The target is the core-binding domain of the tyrosine recombinase XerD from Leptospira interrogans serogroup Icterohaemorrhagiae serovar Lai.

Target sequence: SSHNNLLQNFQEYLSVEKGLSDNSIYSYGYDLNKFKNFLEKEHIDFLKVQADDIMRFLNEEKDRKISSKTIAREVVAIRQFYKFLK

Starting nanobody (VHH) binder, numbered sequentially along the chain: EVQLVESGGRLVRTGGSLRLSCAASGSISGVFLMGWFRQAPGKEREVVALIQSSGGRTWHADFVKGRFTISRDNAKNTVYLQMNSLKPEDTAVYYCAAFSFSSDYDYWGQGTQVTVSS

Modelled complex:
Amino acid sequence: SSHNNLLQNFQEYLSVEKGLSDNSIYSYGYDLNKFKNFLEKEHIDFLKVQADDIMRFLNEEKDRKISSKTIAREVVAIRQFYKFLK
Amino acid sequence: EVQLVESGGRLVRTGGSLRLSCAASGSISGVFLMGWFRQAPGKEREVVALIQSSGGRTWHADFVKGRFTISRDNAKNTVYLQMNSLKPEDTAVYYCAAFSFSSDYDYWGQGTQVTVSS
Repeated sequence: SSHNNLLQNFQEYLSVEKGLSDNSIYSYGYDLNKFKNFLEKEHIDFLKVQADDIMRFLNEEKDRKISSKTIAREVVAIRQFYKFLK
Repeated sequence: EVQLVESGGRLVRTGGSLRLSCAASGSISGVFLMGWFRQAPGKEREVVALIQSSGGRTWHADFVKGRFTISRDNAKNTVYLQMNSLKPEDTAVYYCAAFSFSSDYDYWGQGTQVTVSS
């Protein structure tokens, strides 16, 4: 899908332009894939995401007992991804 | 572009209370989320609480639920963390952060030390 293509492009950007390690790129991809799945479930366009959508995702992560350290990483990953899209 | 200035960290006794403040200035219109993070020595940084810039919706980590409350004063562009029932494990450097869709950077303050003695 178009969402999968955008995530692949971002991961290539992290590798080529930013020179990030394979582990870092994997972690960003894993975090963003979870966010992508949430958006698809909620029928939200990747390009029309709003702050409230992000907060709802993070609350679902908390309800699933995802650690506060992982949630901190997820916030950063989402923000970096939307910077890349601009 | 966005400047964050934290204040309020100090030494307090177990069971005590403390309020942290984070004053935001600059080009804040693009900021969608602000919050408090903390990092103890030798540990990974973790999110404590988050607040929407425009909507008032909040998020609190399970480890601080019921004890810490994030809030904001829109007129002052200031985010607060009210910390009650403090425990020694709350000892850490607390960082204010702001996240913008339009910036090259995540914005972080310099951090404020909170030390909780037994």

Every structure and effect described here is a computed prediction, unconfirmed by experiment.

## Mutant 1: positions 52 and 100

What happens if the binder takes longer side chains in CDR2 and CDR3, with p.Gln52Arg + p.Ser100Gln? Predicted binding stays about the same, so the starting design remains the parent sequence.

Binder Gln52 rests against target Met55, whereas arginine lies against target Ala51 and forms a salt bridge with Asp52. Meanwhile, binder Leu50 loses contact with Met55, and position 100 gives up its backbone hydrogen bond to target Arg79. The gains and losses may simply cancel.

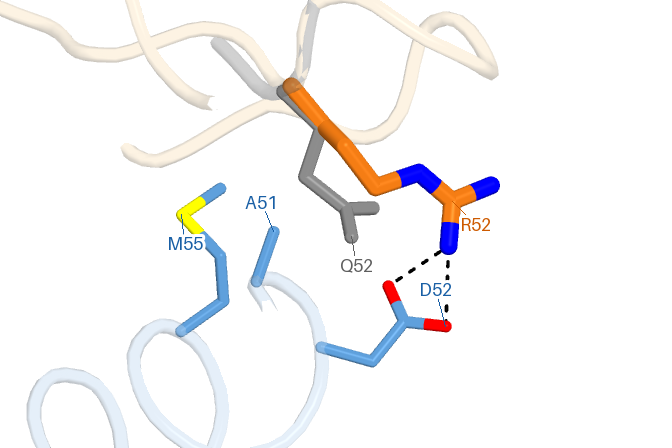
The p.Gln52Arg site, with the old side chain in gray, the new one in orange, and target Ala51, Asp52 and Met55 in blue. These views use one predicted model apiece and draw its polar contacts as dashes; only those that persist from model to model count as bonds in the text.

## Mutant 2: positions 57 and 59

How does CDR2 respond to shorter side chains, as in p.Arg57Val + p.Trp59Asp? The pair is predicted to impair binding severely and is dropped.

In the parent sequence, Arg57 forms a salt bridge with target Asp52 and touches Met55. Binder Trp59 spreads over target Leu58, Asn59, Lys62 and Ile71 and hydrogen-bonds to the Leu58 backbone. The mutant cannot be placed reliably on the target. Losing both a charge pair and a broad aromatic surface is a plausible cause, though we cannot apportion the blame.

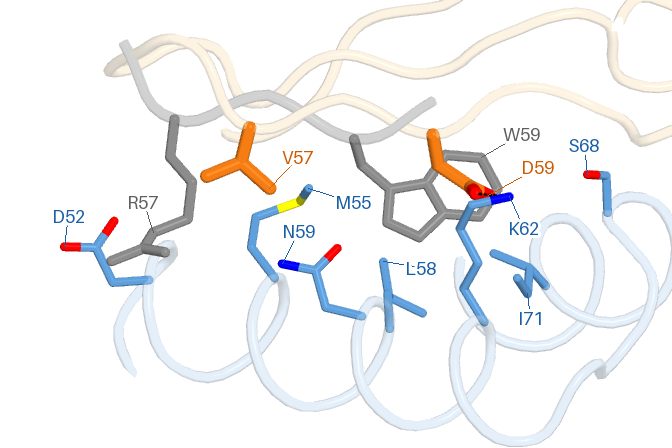
The mutations p.Arg57Val + p.Trp59Asp, shown with target residues including Asp52, Met55, Leu58, Lys62 and Ile71.

## Mutant 3: positions 52 and 101

Suppose we shrink a CDR2 residue and enlarge a CDR3 ring: what does p.Gln52Ser + p.Phe101Trp do? It is predicted to improve binding, and both mutations enter the parent sequence.

Binder position 52 leaves target Met55, and the serine touches Ala51 and hydrogen-bonds to Asp52. Binder Trp101 keeps the phenylalanine's contact with target Tyr82 but not with Ile54. Among other shifts, binder Phe32 moves from target Ala51 to Arg79, binder Leu33 reaches target Val75, and framework Glu44 forms a salt bridge with target Lys69. A hydroxyl suits a carboxylate and an indole suits an aromatic neighbor, so either mutation could be responsible.

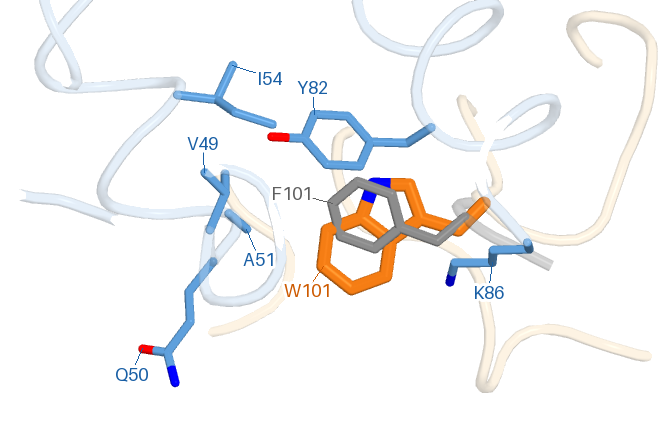
The p.Phe101Trp site with target Ala51, Ile54, Tyr82 and Lys86 among the residues drawn.

## Mutant 4: positions 100 and 105

What should we expect from p.Ser100Thr + p.Tyr105Asn, both in CDR3? Together they are predicted to impair binding, and neither is kept.

Both binder positions only graze target Arg79, before and after, so the contacts do not explain the result. Adding a branched side chain or removing a ring might alter the loop's preferred shape.

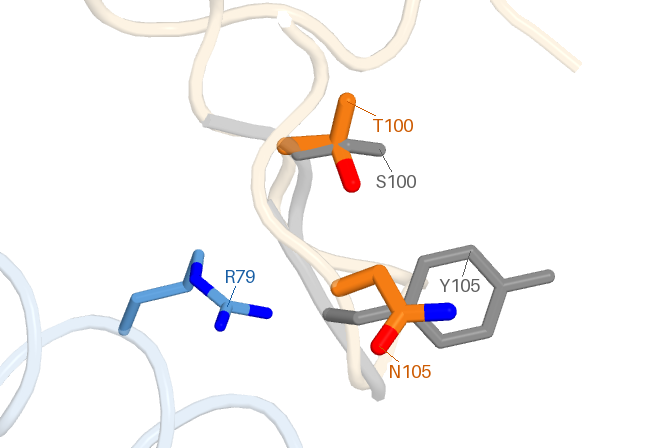
The mutations p.Ser100Thr + p.Tyr105Asn beside target Arg79.

## Mutant 5: positions 57 and 104

What about exchanging one basic residue for another in CDR2 and an acid for a ring in CDR3, with p.Arg57Lys + p.Asp104Tyr? This is predicted to impair binding, so the parent sequence stands.

Lysine lies against target Asp52, Met55 and Arg56, as the arginine does. Binder Tyr104 retains the backbone hydrogen bond to target Arg79 and adds contact with Lys83. Little is visibly lost. The cost may come from giving up the guanidinium group, or from removing a negative charge near a basic patch.

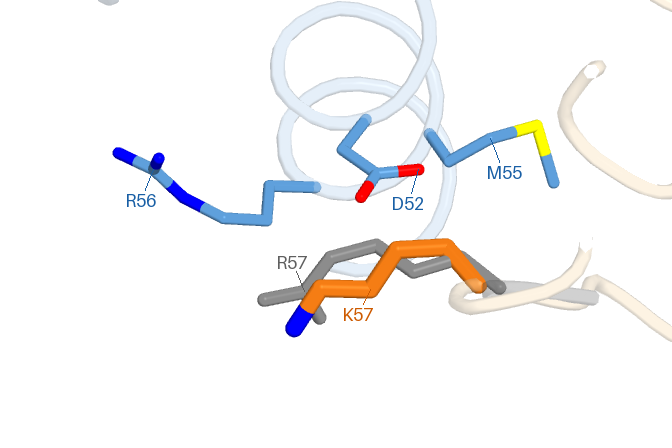
The p.Arg57Lys site with target Asp52, Met55 and Arg56.

## Mutant 6: position 103

Does removing a CDR3 hydroxyl with p.Ser103Ala matter? Predicted binding is essentially unchanged, and the parent sequence keeps its serine.

Binder residue 103 hydrogen-bonds to target Arg79 through its backbone. Alanine makes the same bond, which probably explains why the hydroxyl is dispensable.

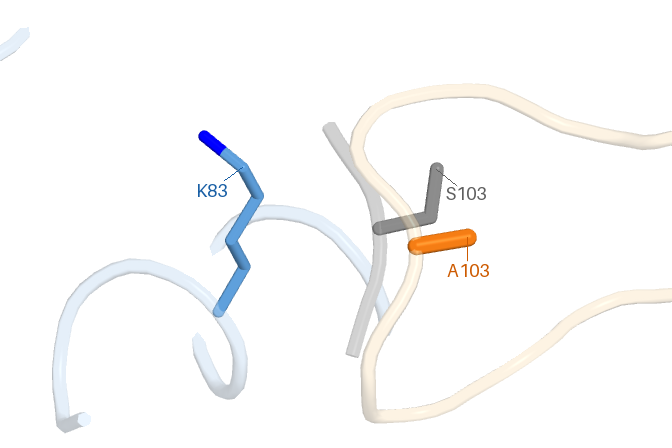
The p.Ser103Ala site with target Lys83.

## Mutant 7: position 57

How does an imidazole fare in CDR2, with p.Arg57His alone? It is predicted to impair binding and is set aside.

Binder His57 hydrogen-bonds to target Asp52 and still touches Met55. It no longer contacts target Arg56, which also ends a close approach between positive charges. That sounds helpful, yet the outcome suggests that arginine's reach and charge near Asp52 are worth more than the repulsion costs.

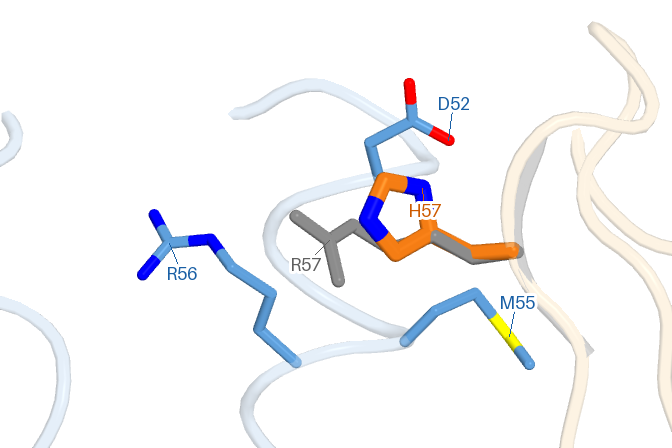
The p.Arg57His site with target Asp52, Met55 and Arg56.

## Mutant 8: position 57

And a hydrophobic ring in the same place, p.Arg57Phe? This one is predicted to impair binding greatly, so arginine stays.

Phenylalanine touches the same target residues, Asp52, Met55 and Arg56. The binder even gains contacts elsewhere, from Phe32 to target Ala51 and from the Asp104 backbone to target Lys83. But a nonpolar ring offers little to the charged groups it covers. Taken with the other replacements, this suggests that the site favors arginine's long, hydrogen-bonding side chain.

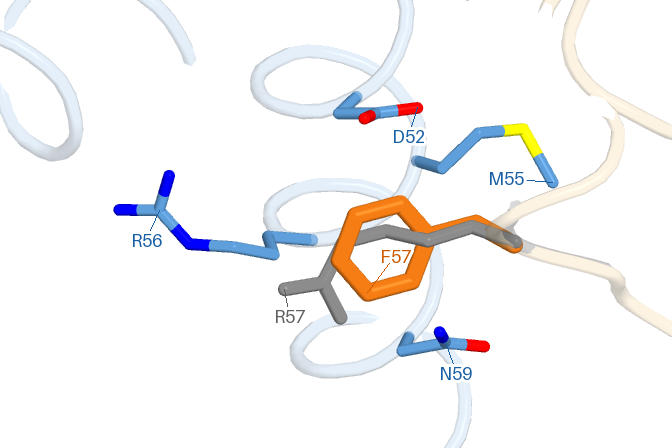
The p.Arg57Phe site with target Asp52, Met55, Arg56 and Asn59.

## Mutant 9: positions 51 and 103

What if we trim both CDR2 and CDR3, with p.Ile51Val + p.Ser103Ala? Binding is predicted to hold about level, and the parent sequence is retained.

Binder position 51 only brushes target Met55, whether it is isoleucine or valine, and Ala103 preserves the backbone bond to target Arg79. Binder Trp59 loses a contact with target Ser68, apparently at little cost.

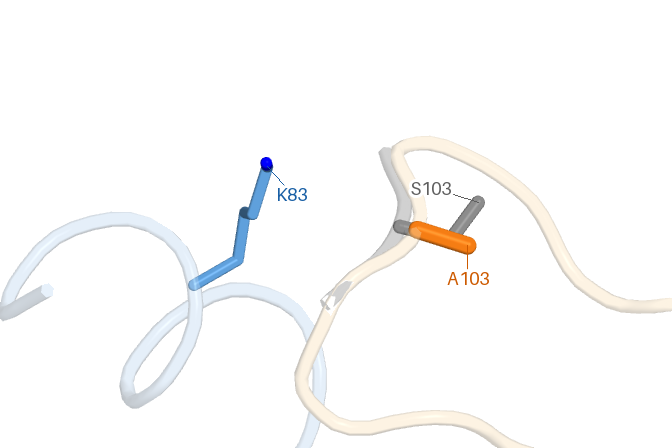
The p.Ser103Ala mutation of this pair, shown with target Lys83.

## Mutant 10: position 99

What comes of turning a CDR3 ring into an acid, with p.Phe99Glu? The mutation is predicted to impair binding and is not carried forward.

Binder Phe99 sits against target Val75 and Arg79. Glutamate still touches Val75 and makes a salt bridge with Arg79, while binder Ser103 loses its backbone bond to that arginine. The new charge pair probably fails to repay the cost of replacing a ring with a carboxylate beside a hydrophobic valine.

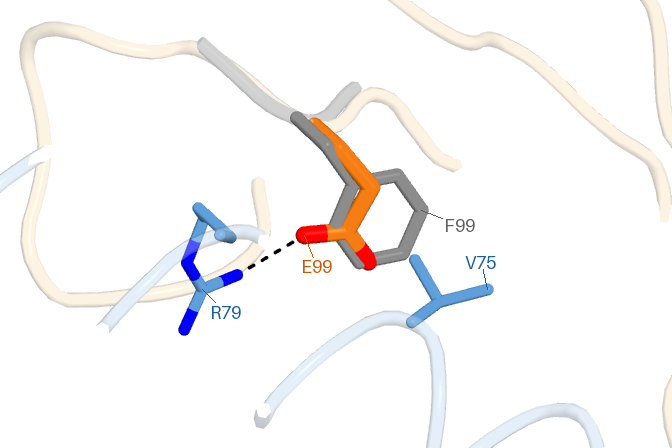
The p.Phe99Glu site with target Val75 and Arg79.

## Mutant 11: position 99

What if that ring gains a hydroxyl, through p.Phe99Tyr? This is predicted to improve binding, and Tyr99 joins Ser52 and Trp101 in the parent sequence.

Tyrosine stays on target Val75 but no longer rests on Arg79. Binder Ser103 loses its bond to Arg79, and binder Trp59 its contact with target Ser68. These losses do not account for a gain. Perhaps the ring suits the valine while its polar tip suits the surroundings.

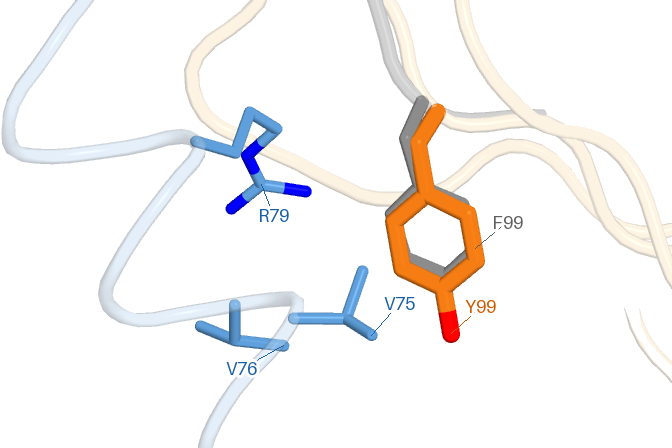
The p.Phe99Tyr site with target Val75, Val76 and Arg79.

## Mutant 12: position 103

Does p.Ser103Ala behave differently now that the binder carries Tyr99? Again, no appreciable change in binding is predicted, and serine remains.

Here Ser103 only skims target Arg79, Gln80 and Lys83. Alanine restores the backbone bond to Arg79, while binder Tyr99 reaches that arginine and binder Trp101 reaches target Lys86. Extra contacts in a model need not mean stronger predicted binding.

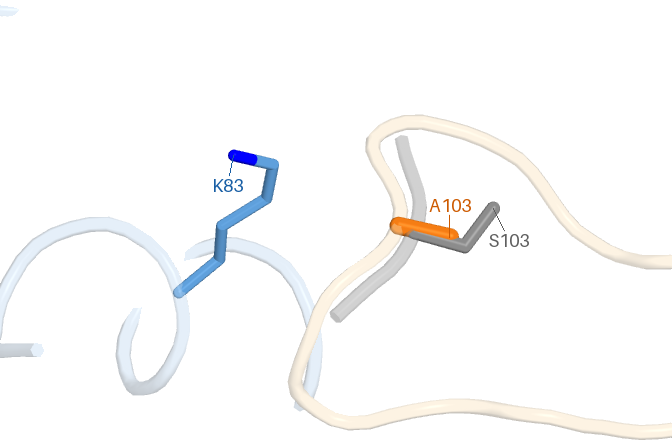
The p.Ser103Ala mutation next to target Lys83.

## Mutant 13: position 106

How does a branched hydrophobic residue do at the far end of CDR3, with p.Asp106Ile? It is predicted to impair binding sharply and is discarded.

Binder Asp106 forms a salt bridge with target Arg79. Isoleucine cannot do so, and makes only glancing contact with target Val76. Framework Val47 also loses its backbone hydrogen bond to target Ser68, suggesting that the charge pair helps to seat the whole binder.

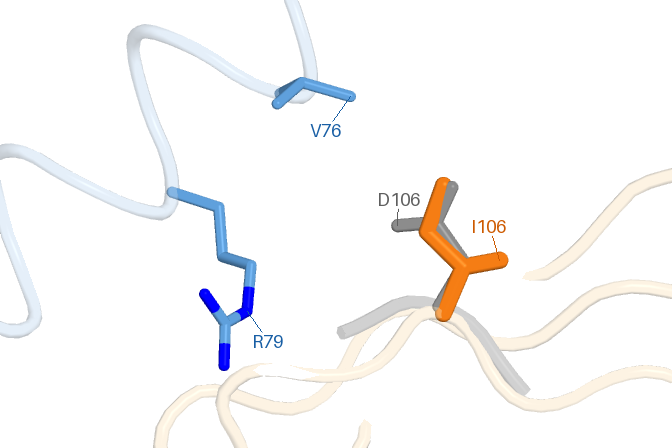
The p.Asp106Ile site with target Val76 and Arg79.

## Mutant 14: position 33

What does moving a side-chain branch in CDR1 do, as in p.Leu33Ile? It leaves predicted binding much as it is, so leucine is kept.

Binder Leu33 contacts target Met55 and Val75, while isoleucine contacts Ile54 and Met55. One hydrophobic neighbor replaces another in what appears to be an even trade.

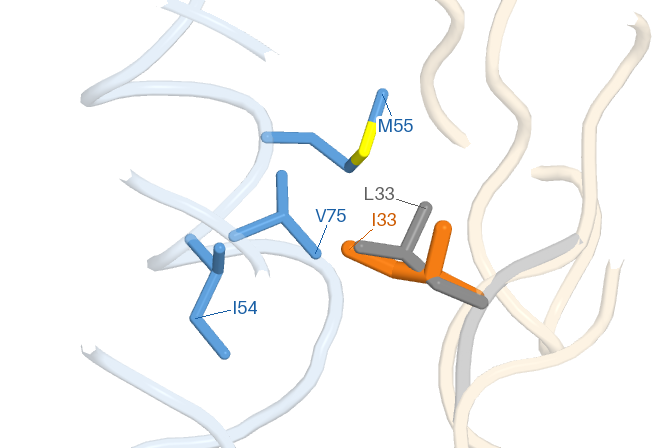
The p.Leu33Ile site with target Ile54, Met55 and Val75.

## Mutant 15: positions 53 and 99

What follows from placing nonpolar side chains in CDR2 and CDR3 with p.Ser53Val + p.Tyr99Met? The combination is predicted to impair binding heavily, and the parent sequence stays.

Binder Ser53 lightly touches target Ala51, whereas valine finds no consistent partner. Binder Met99 keeps the contact with target Val75. Elsewhere, binder Phe37 leaves target Ala72, and binder Val47 and Ser54 lose their hydrogen bonds to target Ser68 and Asp52, respectively. Valine may distort CDR2, or flexible methionine may support the interface less well than a ring; this mutant cannot separate the two.

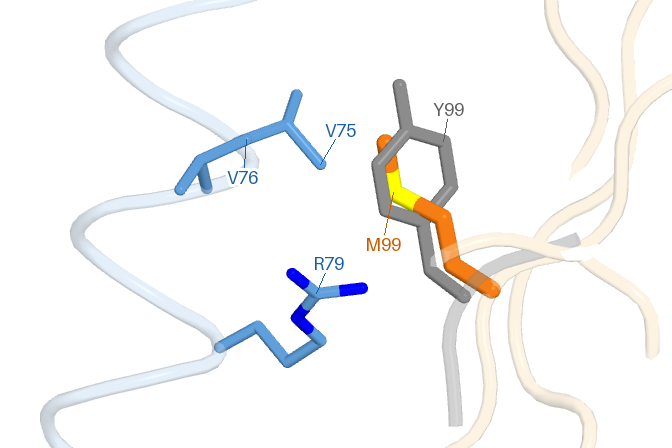
The p.Tyr99Met site with target Val75, Val76 and Arg79.

## Mutant 16: positions 99 and 101

What if CDR3 regains its original phenylalanine and swaps its indole for leucine, with p.Tyr99Phe + p.Trp101Leu? These mutations are predicted to impair binding by a wide margin and are left behind.

Binder Phe99 still meets target Val75. Binder Leu101 keeps target Tyr82 and adds a backbone bond to Lys86, but loses Ile54. Other contacts rearrange, with binder Phe32 leaving target Arg79 and binder Phe37 leaving Ala72. Mutant 11 already favors tyrosine at 99, so the reversion probably contributes, and the smaller surface at 101 may add to the loss.

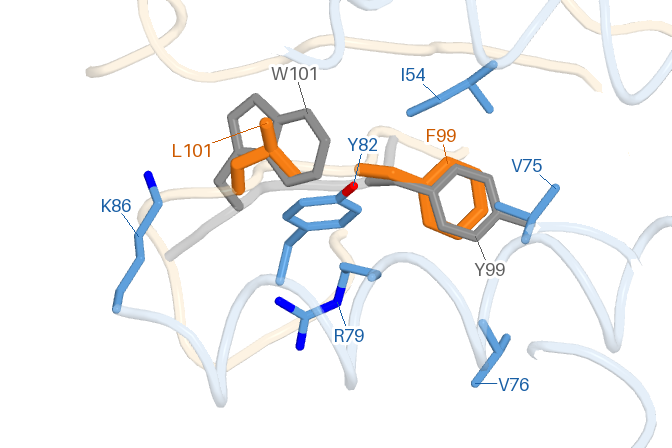
The mutations p.Tyr99Phe + p.Trp101Leu with target Ile54, Val75, Val76, Arg79, Tyr82 and Lys86.

## Mutant 17: position 106

How does a polar aromatic residue compare with the CDR3 acid, in p.Asp106Tyr? It is predicted to impair binding severely and is not adopted.

Tyrosine lacks the charge for the salt bridge to target Arg79, and no dependable arrangement of the complex emerges. Since isoleucine also fares badly here, a small, negatively charged side chain is probably what matters.

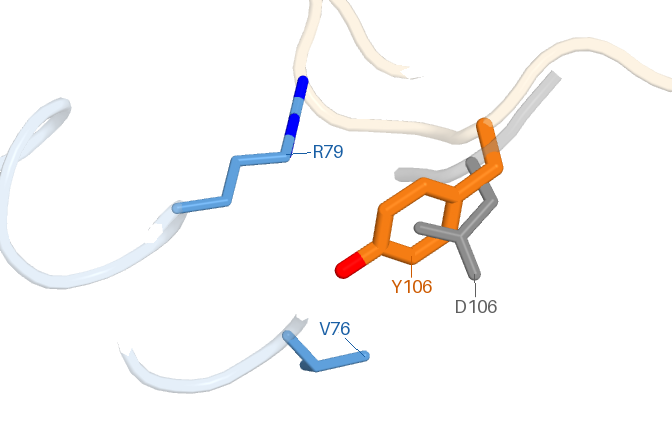
The p.Asp106Tyr site with target Val76 and Arg79.

## What does this target want from a binder?

The best design is mutant 11, which carries p.Gln52Ser + p.Phe99Tyr + p.Phe101Trp. Together these are predicted to improve binding greatly over the start, with moderate confidence in the modelled interface.

Its sequence: EVQLVESGGRLVRTGGSLRLSCAASGSISGVFLMGWFRQAPGKEREVVALISSSGGRTWHADFVKGRFTISRDNAKNTVYLQMNSLKPEDTAVYYCAAYSWSSDYDYWGQGTQVTVSS

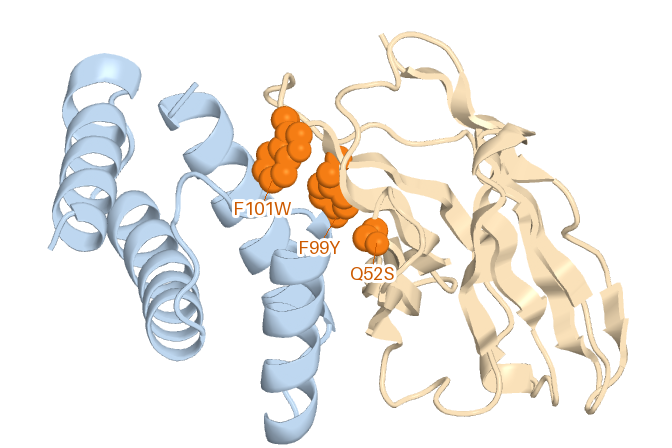
The whole final complex, with the target in pale blue, the binder in pale orange and the side chains that differ from the start as orange spheres.

On this largely helical surface, the predictions favor a CDR3 that combines an acid with aromatic rings: Asp106 paired with target Arg79, Tyr99 on target Val75, and Trp101 against target Ile54 and Tyr82. In CDR2 they favor Arg57 across target Asp52, Met55 and Arg56, a small hydrogen-bonding Ser52 near target Asp52, and the broad ring of Trp59 over target Leu58 and Ile71. The evidence for binder positions 52, 59 and 101 comes only from paired mutations.

Binder position 33 accepts either leucine or isoleucine beside target Met55, and position 103 either serine or alanine. Framework Phe37 and Val47, on target Ala72 and Ser68, are never mutated, but several of the poorest mutants disturb their contacts.

The predictions argue against removing the acid at binder position 106, replacing Arg57, especially with a nonpolar residue, and trading interface rings for smaller or charged side chains, even when doing so creates a salt bridge.